# Nanobody design against a Hyphomicrobiales DUF3081 domain-containing protein

Target sequence: MTKPISRPRNILDILAFLESLRETNIHFSLRSSRDDSISVDFTLVGCRVEVDFFEDHIEFSYFKGDEGVERDWKIMEQLLNDHWSDD

Starting nanobody, numbered sequentially along the chain: QVQLVESGGGVVQAGGSLRLSCAASGSTSGILLMAWYRQAPGNVRRLVAAIIAKSGGSNYEDSVRGRFTISRDNAENTVSLQMNSLKPEDTAIYYCNVLQINKALGEAYQSWGQGTQVTVSS

Co-folded model of the target and the binder:
Amino acid sequence: MTKPISRPRNILDILAFLESLRETNIHFSLRSSRDDSISVDFTLVGCRVEVDFFEDHIEFSYFKGDEGVERDWKIMEQLLNDHWSDD
Amino acid sequence: QVQLVESGGGVVQAGGSLRLSCAASGSTSGILLMAWYRQAPGNVRRLVAAIIAKSGGSNYEDSVRGRFTISRDNAENTVSLQMNSLKPEDTAIYYCNVLQINKALGEAYQSWGQGTQVTVSS
Repeated sequence: MTKPISRPRNILDILAFLESLRETNIHFSLRSSRDDSISVDFTLVGCRVEVDFFEDHIEFSYFKGDEGVERDWKIMEQLLNDHWSDD
Repeated sequence: QVQLVESGGGVVQAGGSLRLSCAASGSTSGILLMAWYRQAPGNVRRLVAAIIAKSGGSNYEDSVRGRFTISRDNAENTVSLQMNSLKPEDTAIYYCNVLQINKALGEAYQSWGQGTQVTVSS
């Protein structure tokens, strides 16, 4: 059973976080929109996620703005499970 | 684009010490984080230590805490890893990594060195 990724504390944890995304085949991009932080953007099923790493903390946000229509309720179960498990 | 060159690897007996260095050249502005990773045969590459370029705050993998010290020379854009009390399980290829921003383009990216072999014999 794969353990959940530990919550990053600050930018010192960004490298381990990126490796976790790579290990699970989640494509991400890195951005810098502020002088003191790096944003990690990635897409989960139906959800775009942004995690912002600062020297002393992290912030994150997500959007459910997909354009697809889903009929497979297993997808809903996975989204709910991932949400609870990744907190 | 930054170029990273590691040096200082070699063969050492258990209990010994080595000092790894990584020189960054080229486009070195915007470096936020510098790090050392290692990869043992048959294993994935794992973070060993990281240092925040501006503040010098650092973090270590539990198995090396107290034995390894990461440091940065701001004037030379060099990150070093002092490795003391080496054990056979420290045998690996050690890689330098830099996380860097380009503020004009709003981009951030990682750069990797070629790796340097460290072999600790019993």

All structures and binding effects described here are computed rather than measured.

## The three CDRs

Round 1 tests I101K in CDR3. The starting design has no reliable pose, so Ile101 has no assignable contacts. The predicted result is essentially no change. The variant cannot be placed with confidence either, and the starting design remains the incumbent.

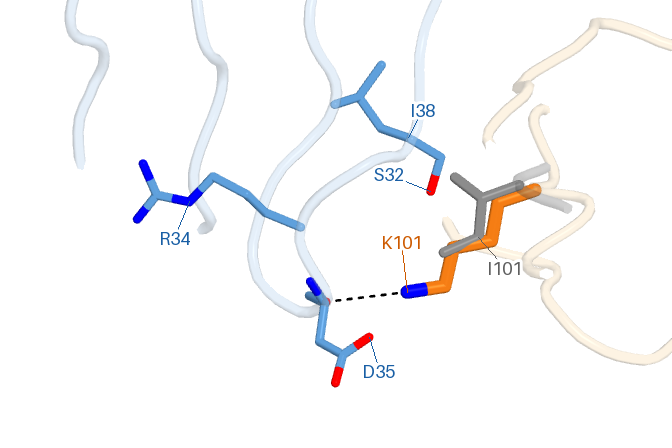
I101K near target Ser32, Arg34, Asp35 and Ile38, with the old side chain gray, the new one orange and target residues blue. Each close-up shows one of several predicted models, with close polar atoms joined by dashes; the description keeps to bonds found in a majority of the models.

Round 2 makes A50W+G57A in CDR2, again at positions without defined contacts. If the pair is introduced, binding is expected to improve, and this variant becomes the incumbent. Trp50 packs against target Leu15 and hydrogen-bonds to the backbone of target Leu12, which Ala57 grazes. The indole plausibly anchors the binder on this hydrophobic helical surface, although neither replacement is tested alone.

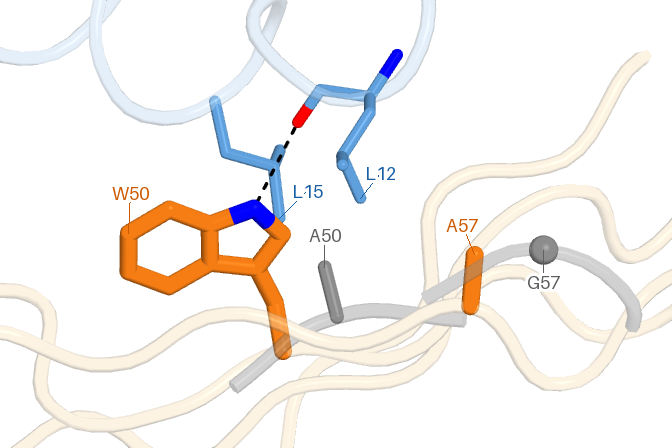
A50W+G57A with target Leu12 and Leu15.

Round 3 combines L33W+E107D. CDR1 Leu33 packs against target Ile14 and Leu15, while CDR3 Glu107 brushes target Arg31 and Ser32. The predicted consequence is greatly weakened binding. No dependable pose remains. Tryptophan may be too bulky for the leucine's place, but the shortened acidic side chain could also contribute.

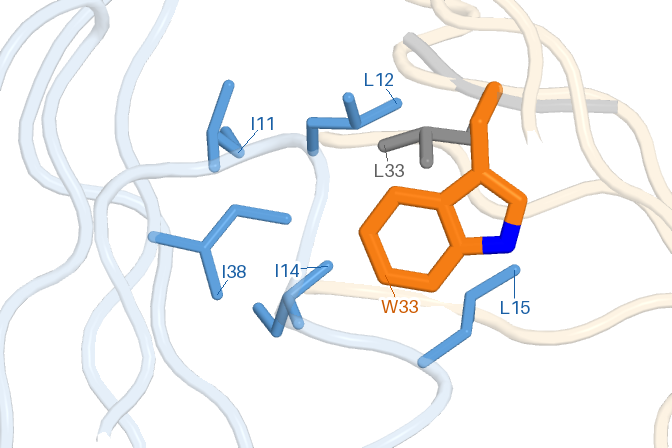
L33W overlaid on the earlier design's pose, with target Ile11, Leu12, Ile14, Leu15 and Ile38.

Round 4 introduces K54S+N59L in CDR2, where Lys54 forms a salt bridge with target Asp36 and Asn59 lightly touches target Arg9. Modeling suggests that the binder loses much of its affinity. Its placement becomes uncertain. Either the removed charge or the hydrophobic residue beside an arginine could be responsible.

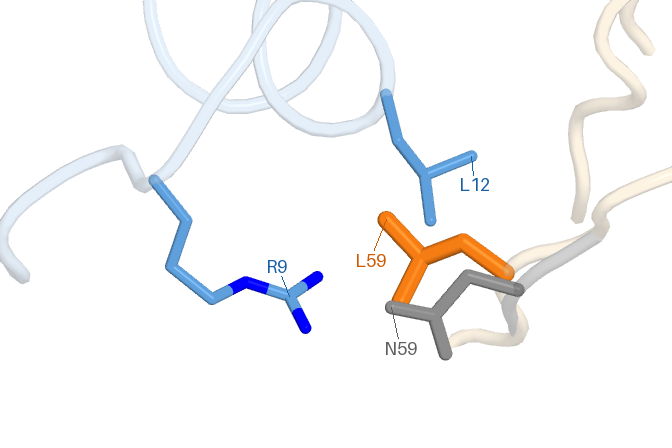
N59L overlaid on the earlier design's pose, with target Arg9 and Leu12.

Round 5 tests S58Y+K103R. CDR2 Ser58 grazes target Leu12, and CDR3 Lys103 packs against target loop residue Asp35, forming a salt bridge. The pair is a predicted improvement on the incumbent and is carried forward. Arg103 keeps both interactions and adds a hydrogen bond to the Asp35 backbone, while Tyr58 only skims Leu12. Framework Tyr37 also gains packing and a hydrogen bond with target Glu19. Arginine's extra hydrogen-bond donors offer a likely explanation, though its share is not isolated.

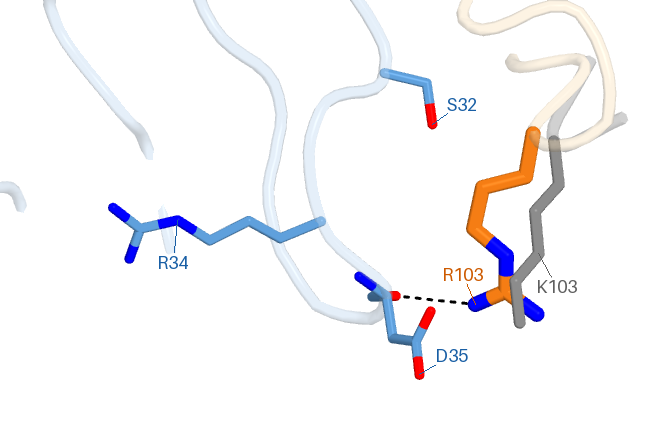
K103R with target Ser32, Arg34 and Asp35.

## CDR2 and CDR3 near target Arg9, Leu12 and Ser32

Round 6 makes N102R in CDR3, where Asn102 has only a faint contact with target Ser32. With this replacement, binding is expected to be impaired. Arg102 finds no steady partner on the target, so the added length and charge appear to go unused.

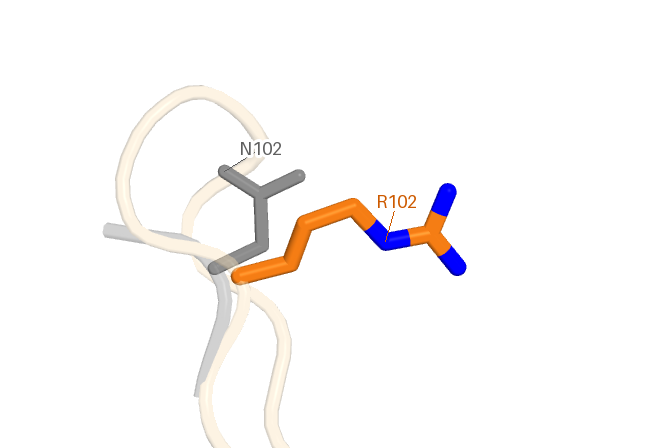
N102R, with no target residue close enough to be drawn.

Round 7 tests N59F alone. CDR2 Asn59 brushes target Arg9 and Leu12. The computed consequence is much weaker binding. The variant has no trustworthy pose, suggesting that a large hydrophobic ring is poorly accommodated here.

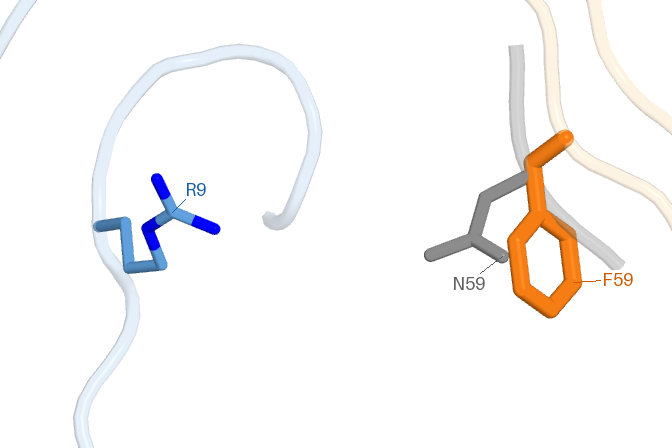
N59F with target Arg9.

Round 8 introduces I101A. In the incumbent, CDR3 Ile101 packs against target Ser32 and Ile38. Modeling suggests a large gain in affinity, and the variant becomes the new incumbent. Ala101 only grazes those residues, and binder Leu99 stops packing against target Ile38, so added contact at these positions is not the explanation. A smaller side chain may let CDR3 settle more comfortably against the target loop, an opportunity that the long lysine of round 1 would not offer.

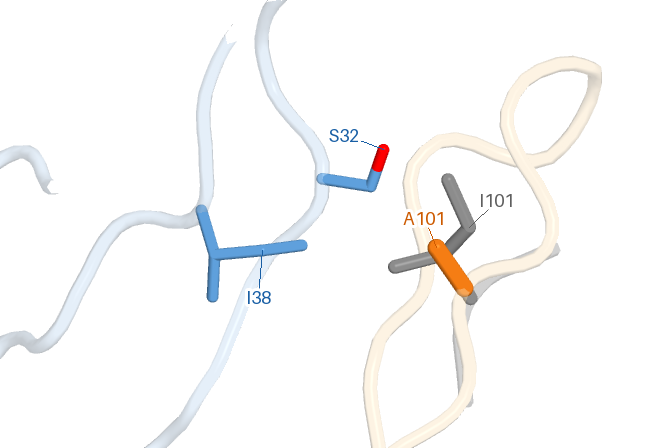
I101A with target Ser32 and Ile38.

Round 9 makes N59M, with CDR2 Asn59 still in light contact with target Arg9 and Leu12. The prediction is a large regression from the incumbent. Met59 packs against Leu12, but binder Tyr37 loses its hydrogen bond to target Glu19. Together with the leucine and phenylalanine variants, this suggests that position 59 suits a small polar residue better than a hydrophobic one.

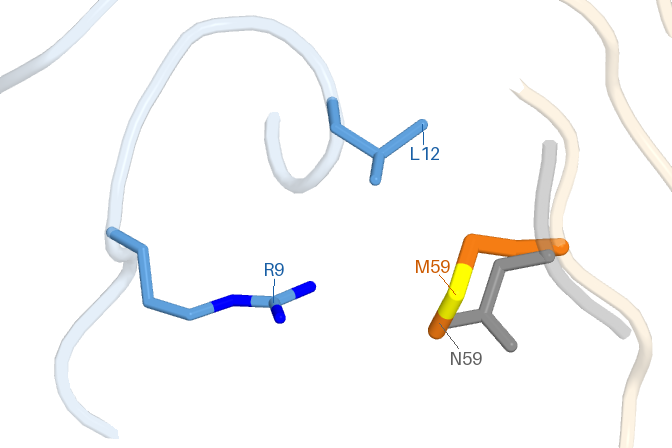
N59M with target Arg9 and Leu12.

Round 10 combines Y58R+N102H. CDR2 Tyr58 skims target Leu12, and CDR3 Asn102 skims target Ser32. If both are replaced, binding is expected to suffer. Arg58 and His102 make the same marginal contacts, which leaves the decline unexplained and attributable to neither alone.

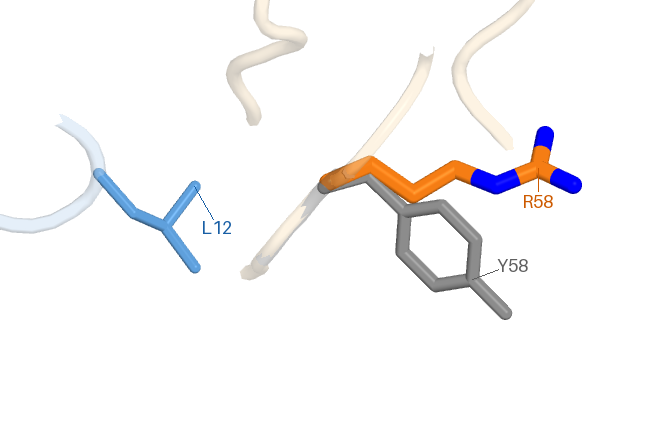
Y58R with target Leu12.

## CDR3 from base to tip

Round 11 tests N97T at the base of CDR3, where Asn97 just reaches target Leu15. The predicted consequence is sharply weakened binding. Thr97 makes no steady target contact, and three binder contacts disappear elsewhere: Leu33 with target Ile14, Leu47 with target Ala16, and the Arg46 salt bridge with target Glu23. Asn97 may therefore help shape the surface that meets the helix.

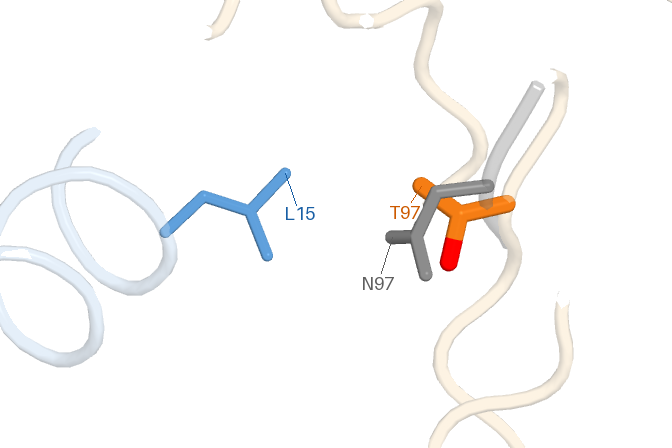
N97T with target Leu15.

Round 12 introduces G106H. CDR3 Gly106 forms a backbone-to-backbone hydrogen bond with target Ser32. In the model, the binder roughly retains its affinity, and the incumbent stands. His106 keeps that bond and adds another to the Ser32 backbone, while binder Arg46 loses its salt bridge with target Glu23. The position seems to have room for a side chain, without net benefit in this case.

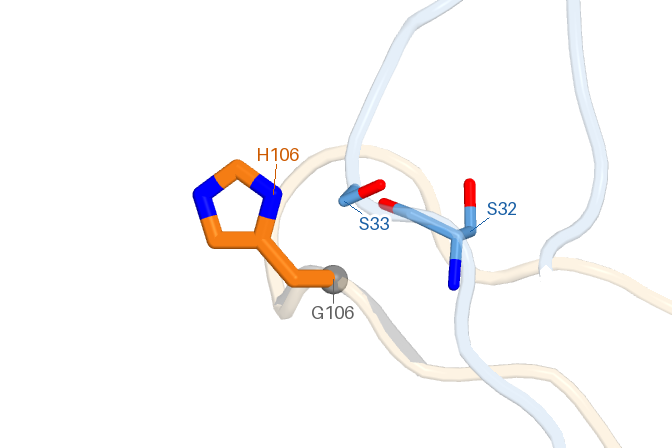
G106H with target Ser32 and Ser33.

Round 13 makes N97V, again replacing the binder asparagine that grazes target Leu15. The computed result falls far below the incumbent. Val97 has no persistent target contact. Both valine and threonine branch at the beta carbon and lack the amide, so either feature may disturb the base of CDR3.

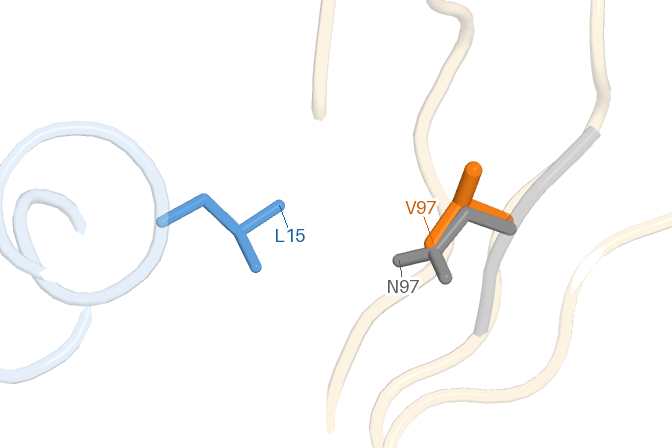
N97V with target Leu15.

Round 14 tests R103L. In the incumbent, CDR3 Arg103 hydrogen-bonds to target Ser32 and to the backbone of Arg34, Asp35 and Ser37, and packs against Asp35. With leucine here, binding is expected to be severely impaired. Leu103 packs along target Ser32 to Asp35, and binder Leu33 gains contact with target Ile11, but the loop hydrogen bonds vanish. So do binder Tyr37's bond to target Glu19 and binder Arg46's salt bridge with target Glu23. Nonpolar packing seems a poor substitute for arginine's donors in this polar loop.

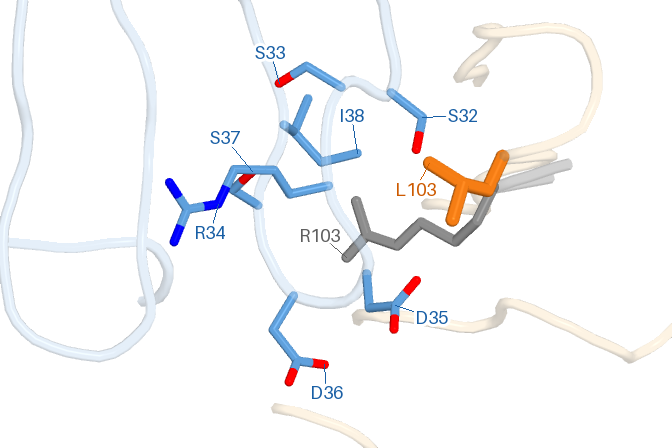
R103L with the target segment from Ser32 to Ile38.

Round 15 combines L99K+R103T in CDR3. Leu99 packs against target Ile14, and Arg103 makes the loop hydrogen bonds just described. The predicted consequence is a large loss of binding. No reliable pose emerges. Threonine is probably too short to reproduce arginine's network, and lysine brings charge to a hydrophobic contact, but their effects cannot be separated.

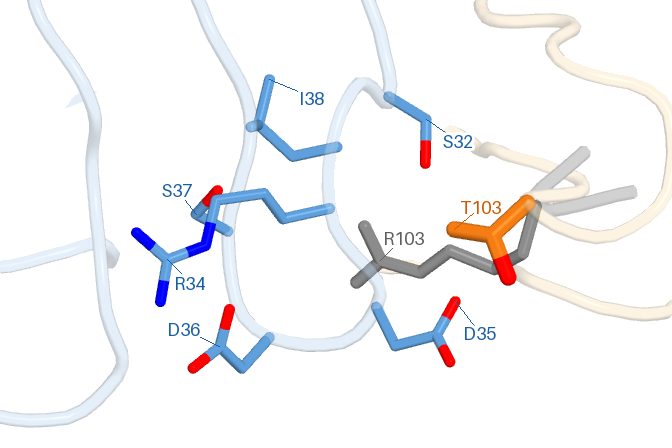
R103T overlaid on the earlier design's pose, with target Ser32 and Arg34 to Ile38.

## Contacts along the target helix

Round 16 introduces L33F in CDR1, where Leu33 rests against target Ile14 and Leu15. Modeling suggests a steep drop in affinity. Phe33 keeps both contacts and reaches target Ile11 as well, so the contacts alone do not account for the loss. As with the tryptophan of round 3, an aromatic ring may fit this space less well than leucine.

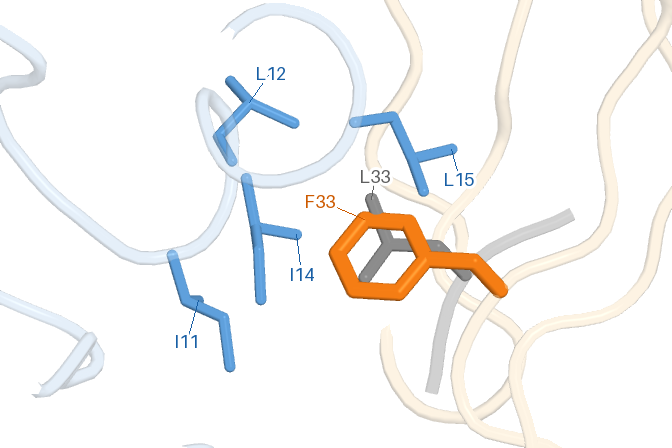
L33F with target Ile11, Leu12, Ile14 and Leu15.

Round 17 tests W50A+Q110E. CDR2 Trp50 packs against target Leu15 and bonds to the Leu12 backbone, while CDR3 Gln110 hydrogen-bonds to target Arg22. The pair is a large predicted regression. Glu110 forms a salt bridge with Arg22, but Ala50 only grazes Leu12. Binder Tyr37 and Ile52 gain packing against target Leu15 and Glu55, respectively, while binder Leu33, Tyr37 and Arg46 lose their interactions with target Ile14, Glu19 and Glu23. Removal of the indole is the likelier cause, consistent with round 2, though Q110E is not tested separately.

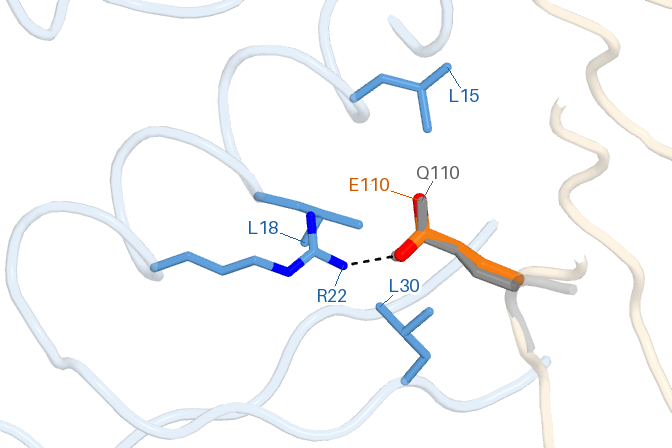
Q110E with target Leu15, Leu18, Arg22 and Leu30.

Round 18 makes A57S+Y109F. CDR2 Ala57 packs against target Leu12, and CDR3 Tyr109 brushes target Leu30. If these replacements are introduced, binding is expected to stay about the same, so the incumbent is kept. Ser57 and Phe109 preserve the contacts, suggesting that neither hydroxyl matters much.

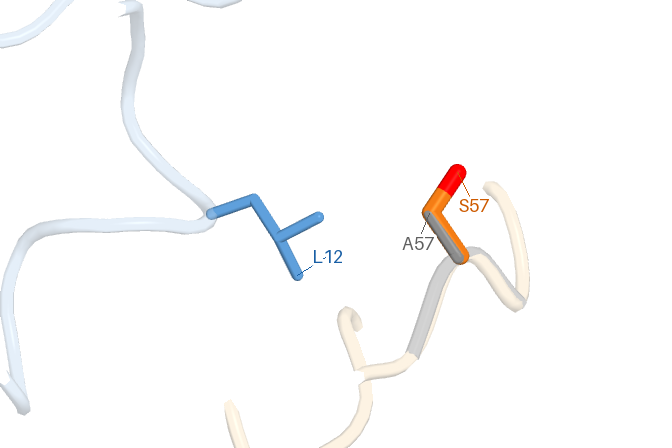
A57S with target Leu12.

## The assembled interface

The best design is the round 8 variant, carrying A50W+G57A+S58Y+I101A+K103R. It is predicted to bind far better than the start, with moderate confidence in the modeled interface.

Final sequence: QVQLVESGGGVVQAGGSLRLSCAASGSTSGILLMAWYRQAPGNVRRLVAWIIAKSGAYNYEDSVRGRFTISRDNAENTVSLQMNSLKPEDTAIYYCNVLQANRALGEAYQSWGQGTQVTVSS

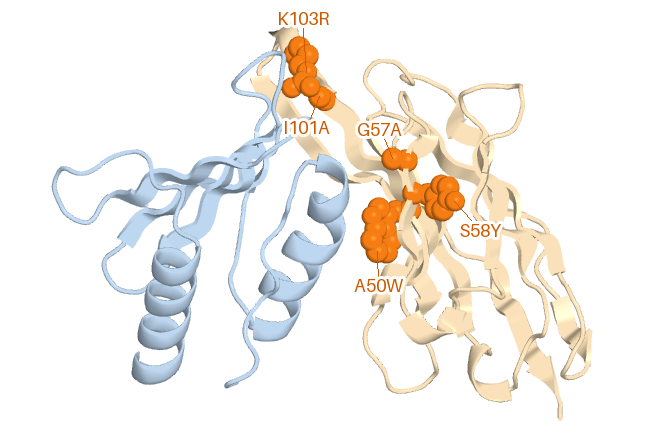
The final complex, with the target pale blue, the binder pale orange and side chains that differ from the start as orange spheres.

The predictions favor a close hydrophobic fit to the target helix at Leu12, Ile14, Leu15 and Ala16, supplied by binder Leu33, Leu47, Trp50, Ile52, Ala57 and Leu99. Further along the helix, target Glu19, Arg22 and Glu23 take polar partners in binder Tyr37, Gln110 and Arg46, respectively.

At the target loop from Ser32 to Ser37, the models favor the long, hydrogen-bond-donating Arg103, with a small residue at binder position 101 and a backbone bond from position 106. Binder Leu32 and Ala108 pack against the adjoining target strand residue Ile38, and Ala108 also meets target Leu30 and Arg31.

The predictions favor keeping the binder's asparagines at 59, 97 and 102 despite their faint contacts. They argue against aromatics at 33, hydrophobic residues at 59 or 103, beta-branched residues at 97, arginine at 102 and, less directly, a small residue at 50. Against this target, fit appears to matter more than added contact.